# Reading a Binding Site Through Its Mutations: A Minibinder Against ACR

## The target and its site

The target is ACR; the sequence studied may be one domain of it.

Target sequence: MRTWRDGDGTLTVDTKSEAEPGARAREVPLRIAASYRARTKGLLGRDGIEGAMMLTPCGSVHTFRMRFPIDVAYLDRKFRVLAVTTMKPGRLGLPRLRARHVVEAEAGAMERWGVRPGVRLELKAASATAP

The site combines several kinds of surface. Target Y36 and R39, on a helix, offer an aromatic ring and a positive charge. R100, on a strand, adds a second positive charge. Around them lie loops: A34 and S35; the stretch P57, C58, G59 and S60; H62 and F64; and the largely greasy run from L92 to L97, with A99 just beyond.

The binder is a minibinder of 94 residues.

Starting design: MVKFFFFIVEEEGGLLIVEINVLLPNGSVGLIHVDKDGKILLAAFTKKVSKKQKKLIKKAGKDAIKAAKKSKNIKEAKKNVKKVLKKYAKKLEQ

Co-folded model of the target and the binder:
Amino acid sequence: MRTWRDGDGTLTVDTKSEAEPGARAREVPLRIAASYRARTKGLLGRDGIEGAMMLTPCGSVHTFRMRFPIDVAYLDRKFRVLAVTTMKPGRLGLPRLRARHVVEAEAGAMERWGVRPGVRLELKAASATAP
Amino acid sequence: MVKFFFFIVEEEGGLLIVEINVLLPNGSVGLIHVDKDGKILLAAFTKKVSKKQKKLIKKAGKDAIKAAKKSKNIKEAKKNVKKVLKKYAKKLEQ
Repeated sequence: MRTWRDGDGTLTVDTKSEAEPGARAREVPLRIAASYRARTKGLLGRDGIEGAMMLTPCGSVHTFRMRFPIDVAYLDRKFRVLAVTTMKPGRLGLPRLRARHVVEAEAGAMERWGVRPGVRLELKAASATAP
Repeated sequence: MVKFFFFIVEEEGGLLIVEINVLLPNGSVGLIHVDKDGKILLAAFTKKVSKKQKKLIKKAGKDAIKAAKKSKNIKEAKKNVKKVLKKYAKKLEQ
């Protein structure tokens, strides 16, 4: 099992559509929250987010003390989307027992990116960085 | 019926419980975050819970992290934490 580290990366969404020119995998900037501190902080203290944040490992989401709504994608061990939901601030979502990763984004972003149940996401960390 | 769910990871020199969820008989879902020292960082519920229930759930989180810290590896930690949480699930069902 690969161990994730805090940092930046790329989320790739394969739309699998060949009907439109440029209907290729969409690349989204990714922040990875893997450490206990980063997962606990999440998006707190922000007024929004550009791109996506992955929390890993993670199986449930809360939005207490957040200042804006978000889209949440729950991913299984193989990065397949189990569910997508939009959460207002001050909510506690139901856990998904099969979820191993969570991706958070601006409300509405998952639909725009084609992230929906059954889609497989590719999540890549940026190259390792020296301290 | 009371059920606990949890994740354990290994980070920089130790085992850490990432999150603990609890499903309570009244349908309330709780989320508990406990740090490596046993401090409760978050205890939130979707429906109102009694002071007694909240106290028990917080104690369950603290005892779970203690059990994880005494364990040699993730496999053993999962077993030990499950045992602790089952004890508290019984108490919460009363």

In its modelled complex, it met the target mainly through four strands. Binder F5, F7 and V9 on strand 1 lay against L97, the C58–G59–R100 area and P57. Binder E11 formed a salt bridge with target R39, while binder E19 and N21 hydrogen-bonded around S60. Strands 3 and 4 supplied mostly hydrophobic contacts.

Nothing here was measured in a laboratory: the structures are computed, and each effect was called from a structure prediction model's score for the interface. Whether any of these designs really binds is unknown. Each candidate was compared with the working design, which it replaced only if it was predicted to be better.

## V29A + G61A

In this binder, V29A + G61A was predicted to boost binding, a plain gain, and the pair entered the working design. Binder V29, on strand 3, had rested against target L94 and P95; the smaller alanine only grazed them and L92. Binder residue 61, on the first helix, had no steady target contact before or after. Meanwhile, binder F5 gained contacts with P95 and R96. Relief of crowding at position 29 is a possible reason, but alanine also favors helices more than glycine does, so the two mutations cannot be given separate credit.

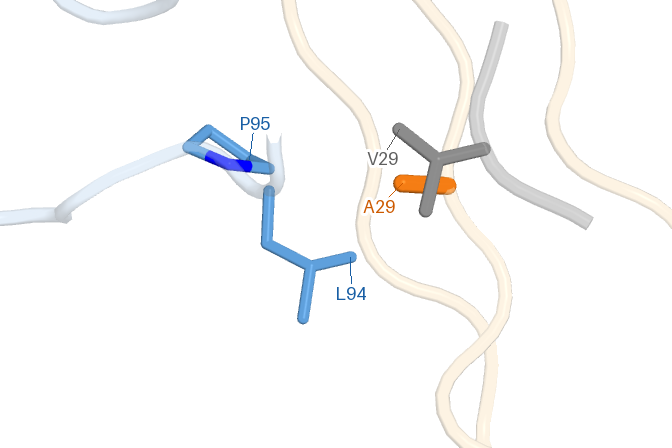
Close-up of V29A, with the old side chain in gray, the new one in orange and target residues L94 and P95 in blue. Here and below, any dashes link polar atoms that lie close in one sampled model; a bond that most other predictions lack is treated as absent in the text.

## E19L

The E19L candidate was probably a much worse binder, according to the prediction, and the working design stayed as it was. Binder E19, on strand 2, had used its side chain to hydrogen-bond to the backbone of target G59 and S60. With leucine there, the model could not place the binder with confidence, so no new contacts can be read. Leucine's side chain cannot form hydrogen bonds, and losing that polar link is the likely problem.

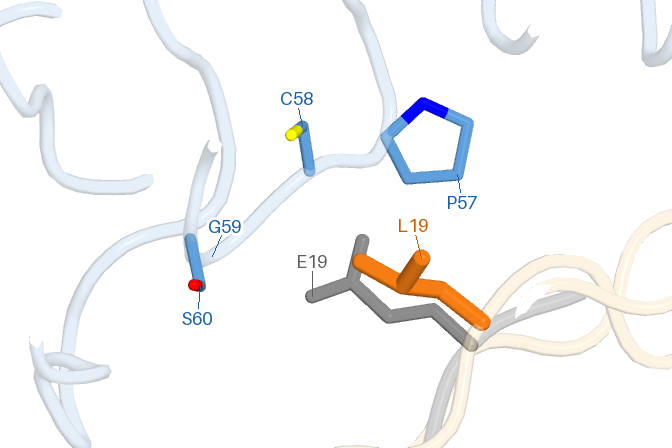
Close-up of E19L, with target residues P57, C58, G59 and S60.

## E19F + A44V

The E19F + A44V variant showed reduced predicted binding to the target, a plain loss, and was set aside. The phenylalanine at binder position 19 turned to target Y36 and R39, and the glutamate's hydrogen bonds to G59 and S60 disappeared. On strand 4, binder residue 44 touched target F64 both as alanine and as valine. The lost hydrogen bonds may again have mattered, since phenylalanine's side chain cannot replace them, but the pair does not isolate either mutation.

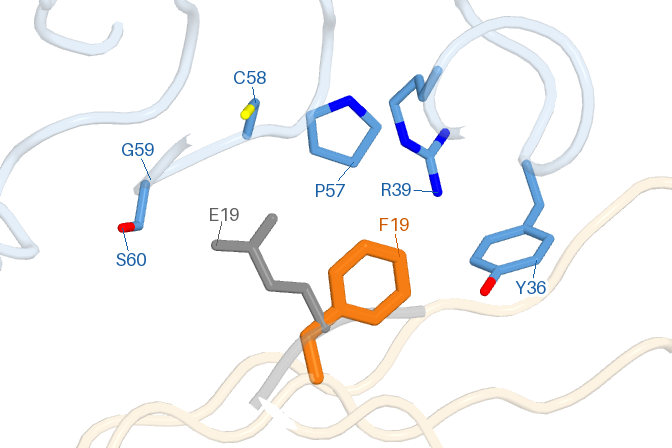
Close-up of E19F, with target residues Y36, R39, P57, C58, G59 and S60.

## D35N + L42P

With D35N + L42P assessed, the binder was predicted to fall far short of the working design, which was kept. Binder D35, on strand 3, had lain against target Y36, and binder L42, on strand 4, against H62. Neither replacement had a reliable modelled position. Proline lacks the backbone N–H that strands use for pairing, so L42P may have disturbed the binder's own fold. The loss of charge in D35N was tested at the same time, however, and its share is unknown.

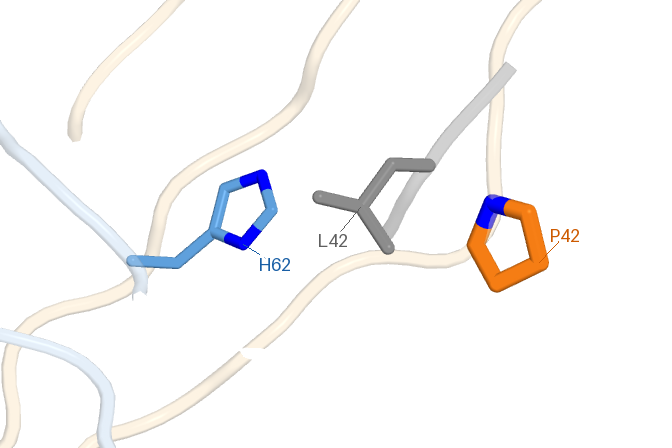
Close-up of L42P, the variant laid onto the earlier design's pose, with target residue H62.

## T46S

In silico, the T46S variant's affinity improved greatly over the working design, and the mutation was carried forward. Binder T46, in a loop, had touched target L92; serine, which keeps the hydroxyl but drops a methyl group, only skimmed it. Binder A29 now rested against L92 instead. Contacts from binder V18 to R39 and from L42 to H62 were lost. The smaller side chain may have let the neighboring surface settle closer, but the contacts alone do not explain so large a predicted gain.

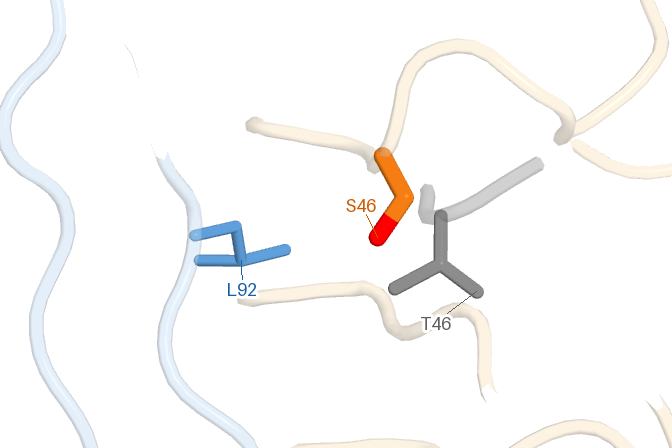
Close-up of T46S, with target residue L92.

## F7R + V22I

When the F7R + V22I variant was assessed for binding to the target, it was predicted to bind less strongly than the working design, by a plain margin. It was not kept. Binder F7, on strand 1, had covered target P57, C58, G59 and R100. Arginine kept only P57 and brought its positive charge close to target R39. Binder V22, on strand 2, had merely brushed P95, and isoleucine had no steady contact. Repulsion between like charges is a likely contributor, though the mutations were not separated.

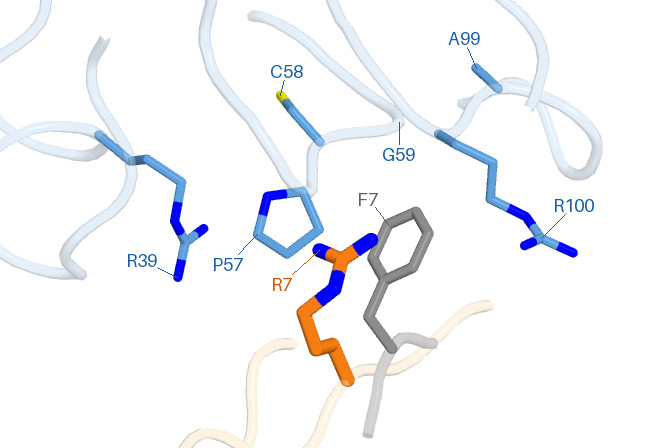
Close-up of F7R, with target residues R39, P57, C58, G59, A99 and R100.

## D35I

In this binder, D35I was predicted to reduce binding sharply, and the working design was unchanged. Binder residue 35 sat at the edge of target Y36 as aspartate and remained there as isoleucine. Elsewhere, binder E11 lost its hydrogen bond to Y36, and A29 lost its contact with L92. The mutation replaces a charged side chain with a greasy one, which may suit this spot poorly, but the local contacts do not account for the size of the loss.

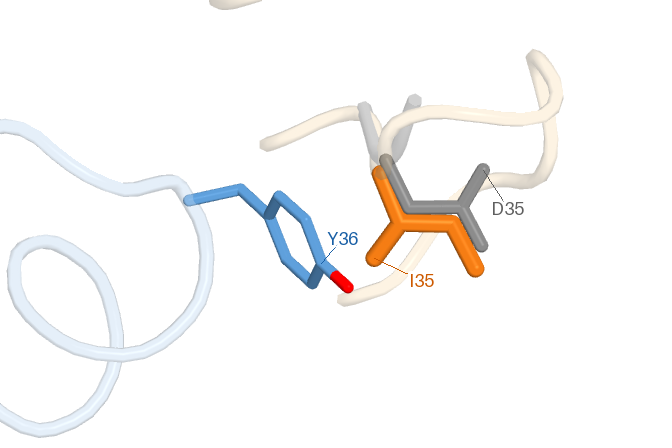
Close-up of D35I, with target residue Y36.

## K36I + F45N

The K36I + F45N candidate was probably a worse binder by prediction, a plain loss, and was dropped. Binder K36, in a loop, had lain along target Y36; isoleucine had no steady contact. On strand 4, binder F45 had skirted F64 and L92, while asparagine reached only the edge of L92. Both mutations thinned contacts with the target, and F45N also put a polar group in place of an aromatic ring. Which mattered more cannot be told from this pair.

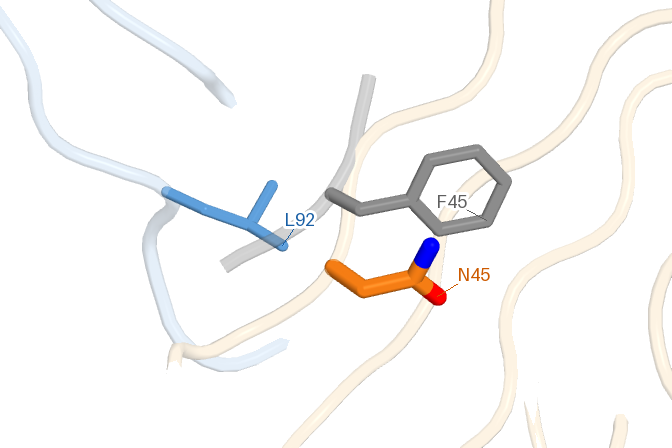
Close-up of F45N, with target residue L92.

## H33Q

The H33Q variant showed much reduced predicted binding to the target, and the working design stood. Binder H33, on strand 3, had contacted and hydrogen-bonded to target T40. Glutamine did the same with Y36 instead. One polar contact was thus exchanged for another, so a simple count of hydrogen bonds does not explain the loss. Glutamine does lack histidine's aromatic ring, and that may be what was missed.

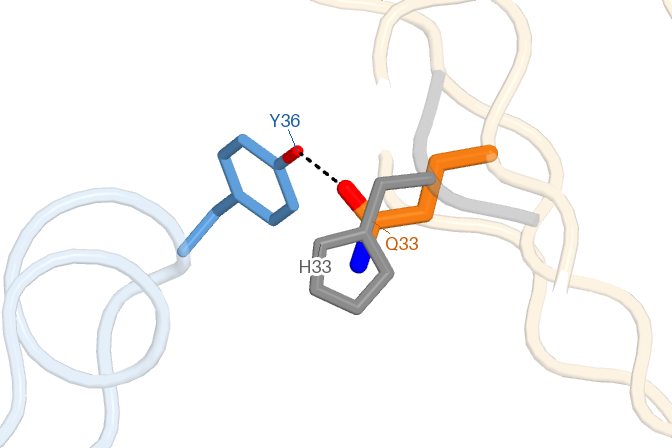
Close-up of H33Q, the old binder laid onto the new pose, with target residue Y36.

## L41Y

With L41Y assessed, the binder was predicted to perform far below the working design, so the leucine stayed. Binder L41, on strand 4, had pressed against target Y36. The tyrosine met T40 instead. Binder E19 gained hydrogen bonds to S60, but E11 lost its bond to Y36 and A29 its contact with L92. Tyrosine is larger than leucine and carries a polar hydroxyl, so it probably could not fill the same space beside Y36.

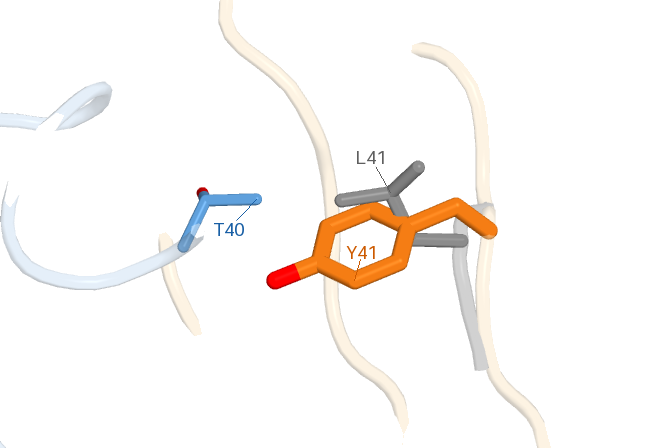
Close-up of L41Y, with the old binder laid onto the new pose and target residue T40 shown.

## K36E

In silico, the K36E variant's affinity was on par with the working design, which was left unchanged. Binder residue 36 lay against target Y36 both as lysine and as glutamate, despite the reversal of charge. The preserved contact fits the neutral prediction and suggests that a positive charge is not essential here.

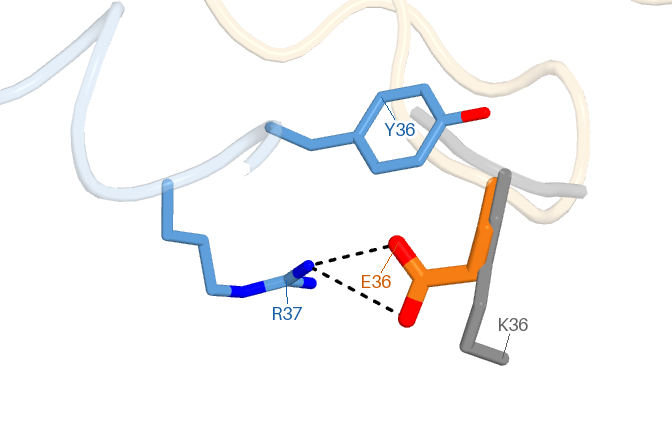
Close-up of K36E, with target residues Y36 and R37.

## A29M

When the A29M variant was assessed for binding to the target, it was predicted to bind far less strongly than the working design. It was rejected. Methionine at binder position 29 touched more of the target than alanine had, adding G93 and L94 to L92. Binder N21 also gained a hydrogen bond to S60, while E11 and V18 lost contacts with Y36. More local contact did not mean a better predicted interface. The long side chain may be too bulky for this position.

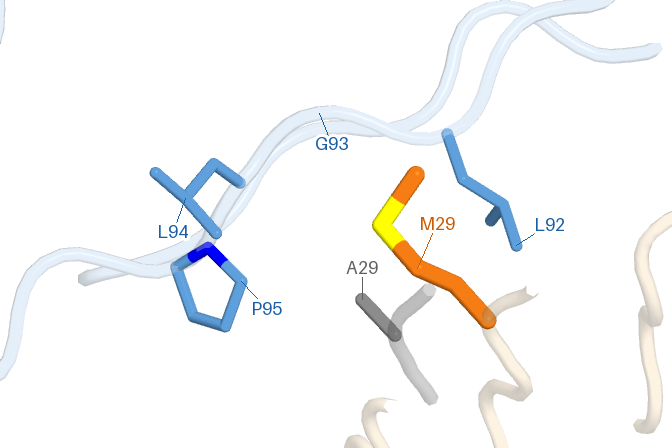
Close-up of A29M, with target residues L92, G93, L94 and P95.

## F5L

In this binder, F5L was predicted to boost binding, a plain gain, and leucine joined the working design. Binder F5, on strand 1, had spread over target P95, R96 and L97. Leucine kept only L97, where binder K3 joined it. Binder E11 moved its hydrogen bond from the side chain of Y36 to its backbone, but the same shift accompanied the poorly predicted H33Q, so it explains little. The smaller leucine may simply fit better against L97.

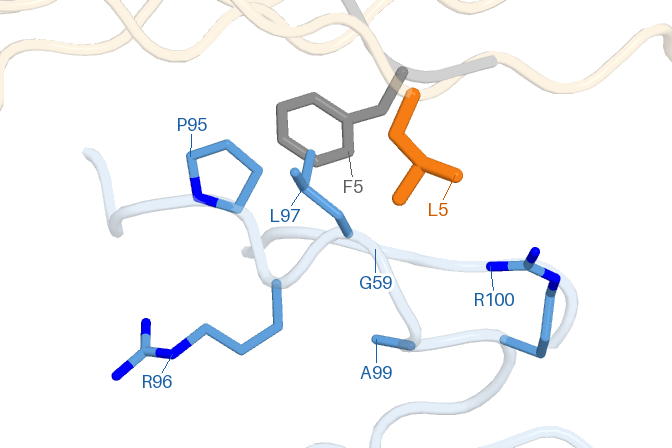
Close-up of F5L, with target residues G59, P95, R96, L97, A99 and R100.

## V22T

The V22T candidate was probably a neutral change, by prediction, and the working design kept its valine. Binder residue 22 stayed at the margin of target P95 in both forms. Valine and threonine are similar in size, and with so little contact at stake, the added hydroxyl seems to have cost nothing.

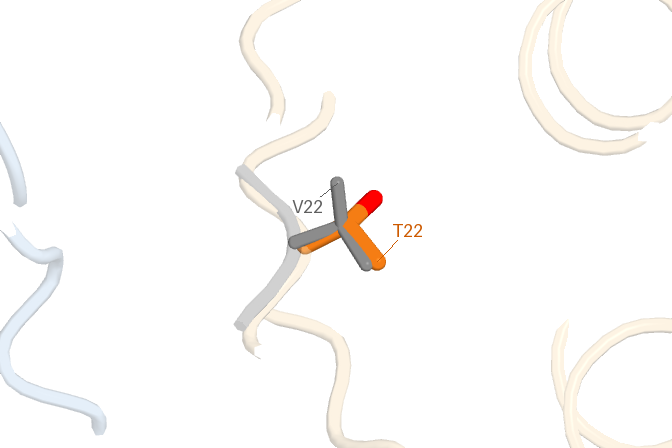
Close-up of V22T, where no target residue is close enough to be drawn.

## L31E + H33L

The L31E + H33L variant showed much reduced predicted binding to the target, and neither mutation was kept. Binder L31, on strand 3, had rested against target L92; glutamate only grazed S60, H62 and L92. Binder H33 had contacted and hydrogen-bonded to Y36, and leucine kept the contact but not the bond. A charge placed beside greasy L92 and the loss of a polar link are both plausible causes, and the pair leaves them entangled.

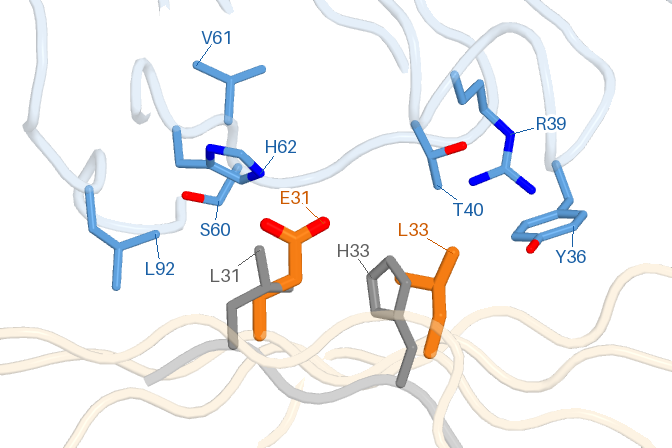
Close-up of L31E and H33L, with target residues Y36, R39, T40, S60, V61, H62 and L92.

## L5F + H33S

With L5F + H33S assessed, the binder was predicted to fall far below the working design, which remained in place. Phenylalanine at binder position 5 again covered target P95, R96 and L97. Serine at position 33 still touched Y36 but lost histidine's hydrogen bond. L5F restores the residue that F5L had replaced for a plain gain, so some loss was expected from it. The larger drop suggests that H33S also carried a cost.

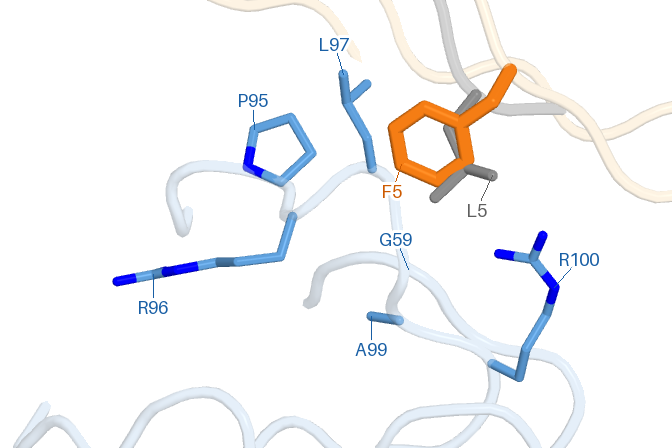
Close-up of L5F, with target residues G59, P95, R96, L97, A99 and R100.

## L5A + G30D

In silico, the L5A + G30D variant's affinity declined greatly relative to the working design, and the pair was discarded. Alanine at binder position 5 still reached target L97, though with a smaller greasy surface. On strand 3, binder G30 had grazed L92, while aspartate grazed P95. Binder E19 also lost its salt bridge with R39. The smaller side chain and the new negative charge are both possible causes, and neither was tested alone.

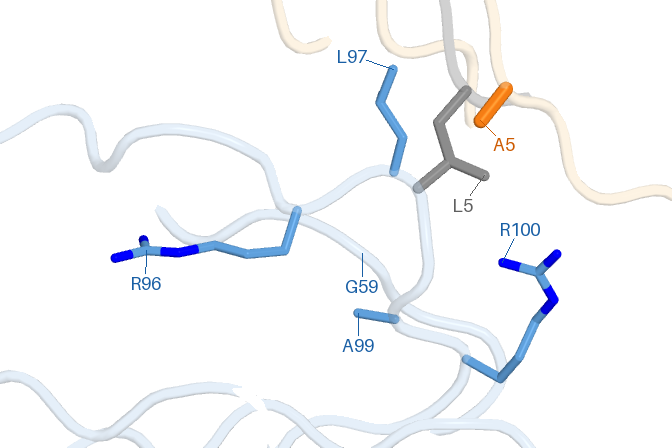
Close-up of L5A, with target residues G59, R96, L97, A99 and R100.

## The best design

The best design carries V29A, G61A, T46S and F5L, and its predicted binding is far better than that of the starting design.

Final design: MVKFLFFIVEEEGGLLIVEINVLLPNGSAGLIHVDKDGKILLAAFSKKVSKKQKKLIKKAAKDAIKAAKKSKNIKEAKKNVKKVLKKYAKKLEQ

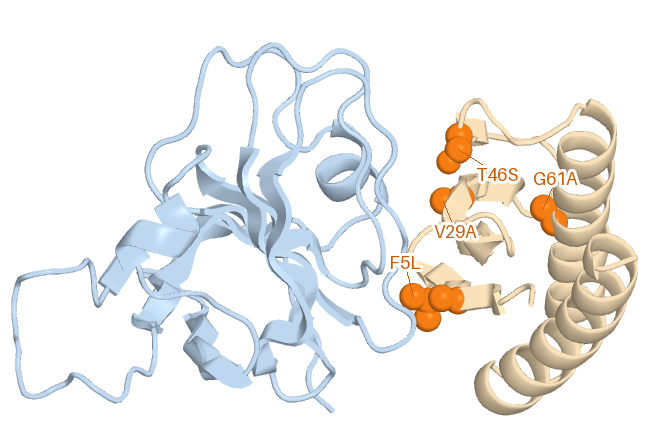
The whole final complex, with the target in pale blue, the binder in pale orange and the side chains that differ from the start as orange spheres.

## What this target wants from a binder

The predictions favor a hydrophobic strand 1 with sizes chosen locally. Leucine at binder position 5 suits target L97 better than phenylalanine; alanine also did poorly, but only alongside G30D. At position 7, phenylalanine covers P57, C58, G59 and R100. Arginine fared worse there in a pair, and added positive charge near R39 is best avoided.

Position 19 favors glutamate, which can hydrogen-bond to the G59–S60 backbone or pair with R39. Leucine alone was strongly disfavored, and phenylalanine lost ground in a pair. Histidine is favored at position 33, beside Y36 and T40: glutamine alone was costly, and leucine and serine appeared only in losing pairs. Leucine is favored at position 41 against Y36, and probably at 31 against L92.

Near L92, small residues are favored: alanine at position 29 and serine at 46. Methionine at 29 shows that extra contact can accompany a worse prediction. Aspartate is preferred to isoleucine at position 35, for reasons the contacts leave unclear. Positions 22 and 36 are more forgiving, tolerating V22T and K36E. The predictions also caution against proline in strand 4, though that was tested only together with D35N.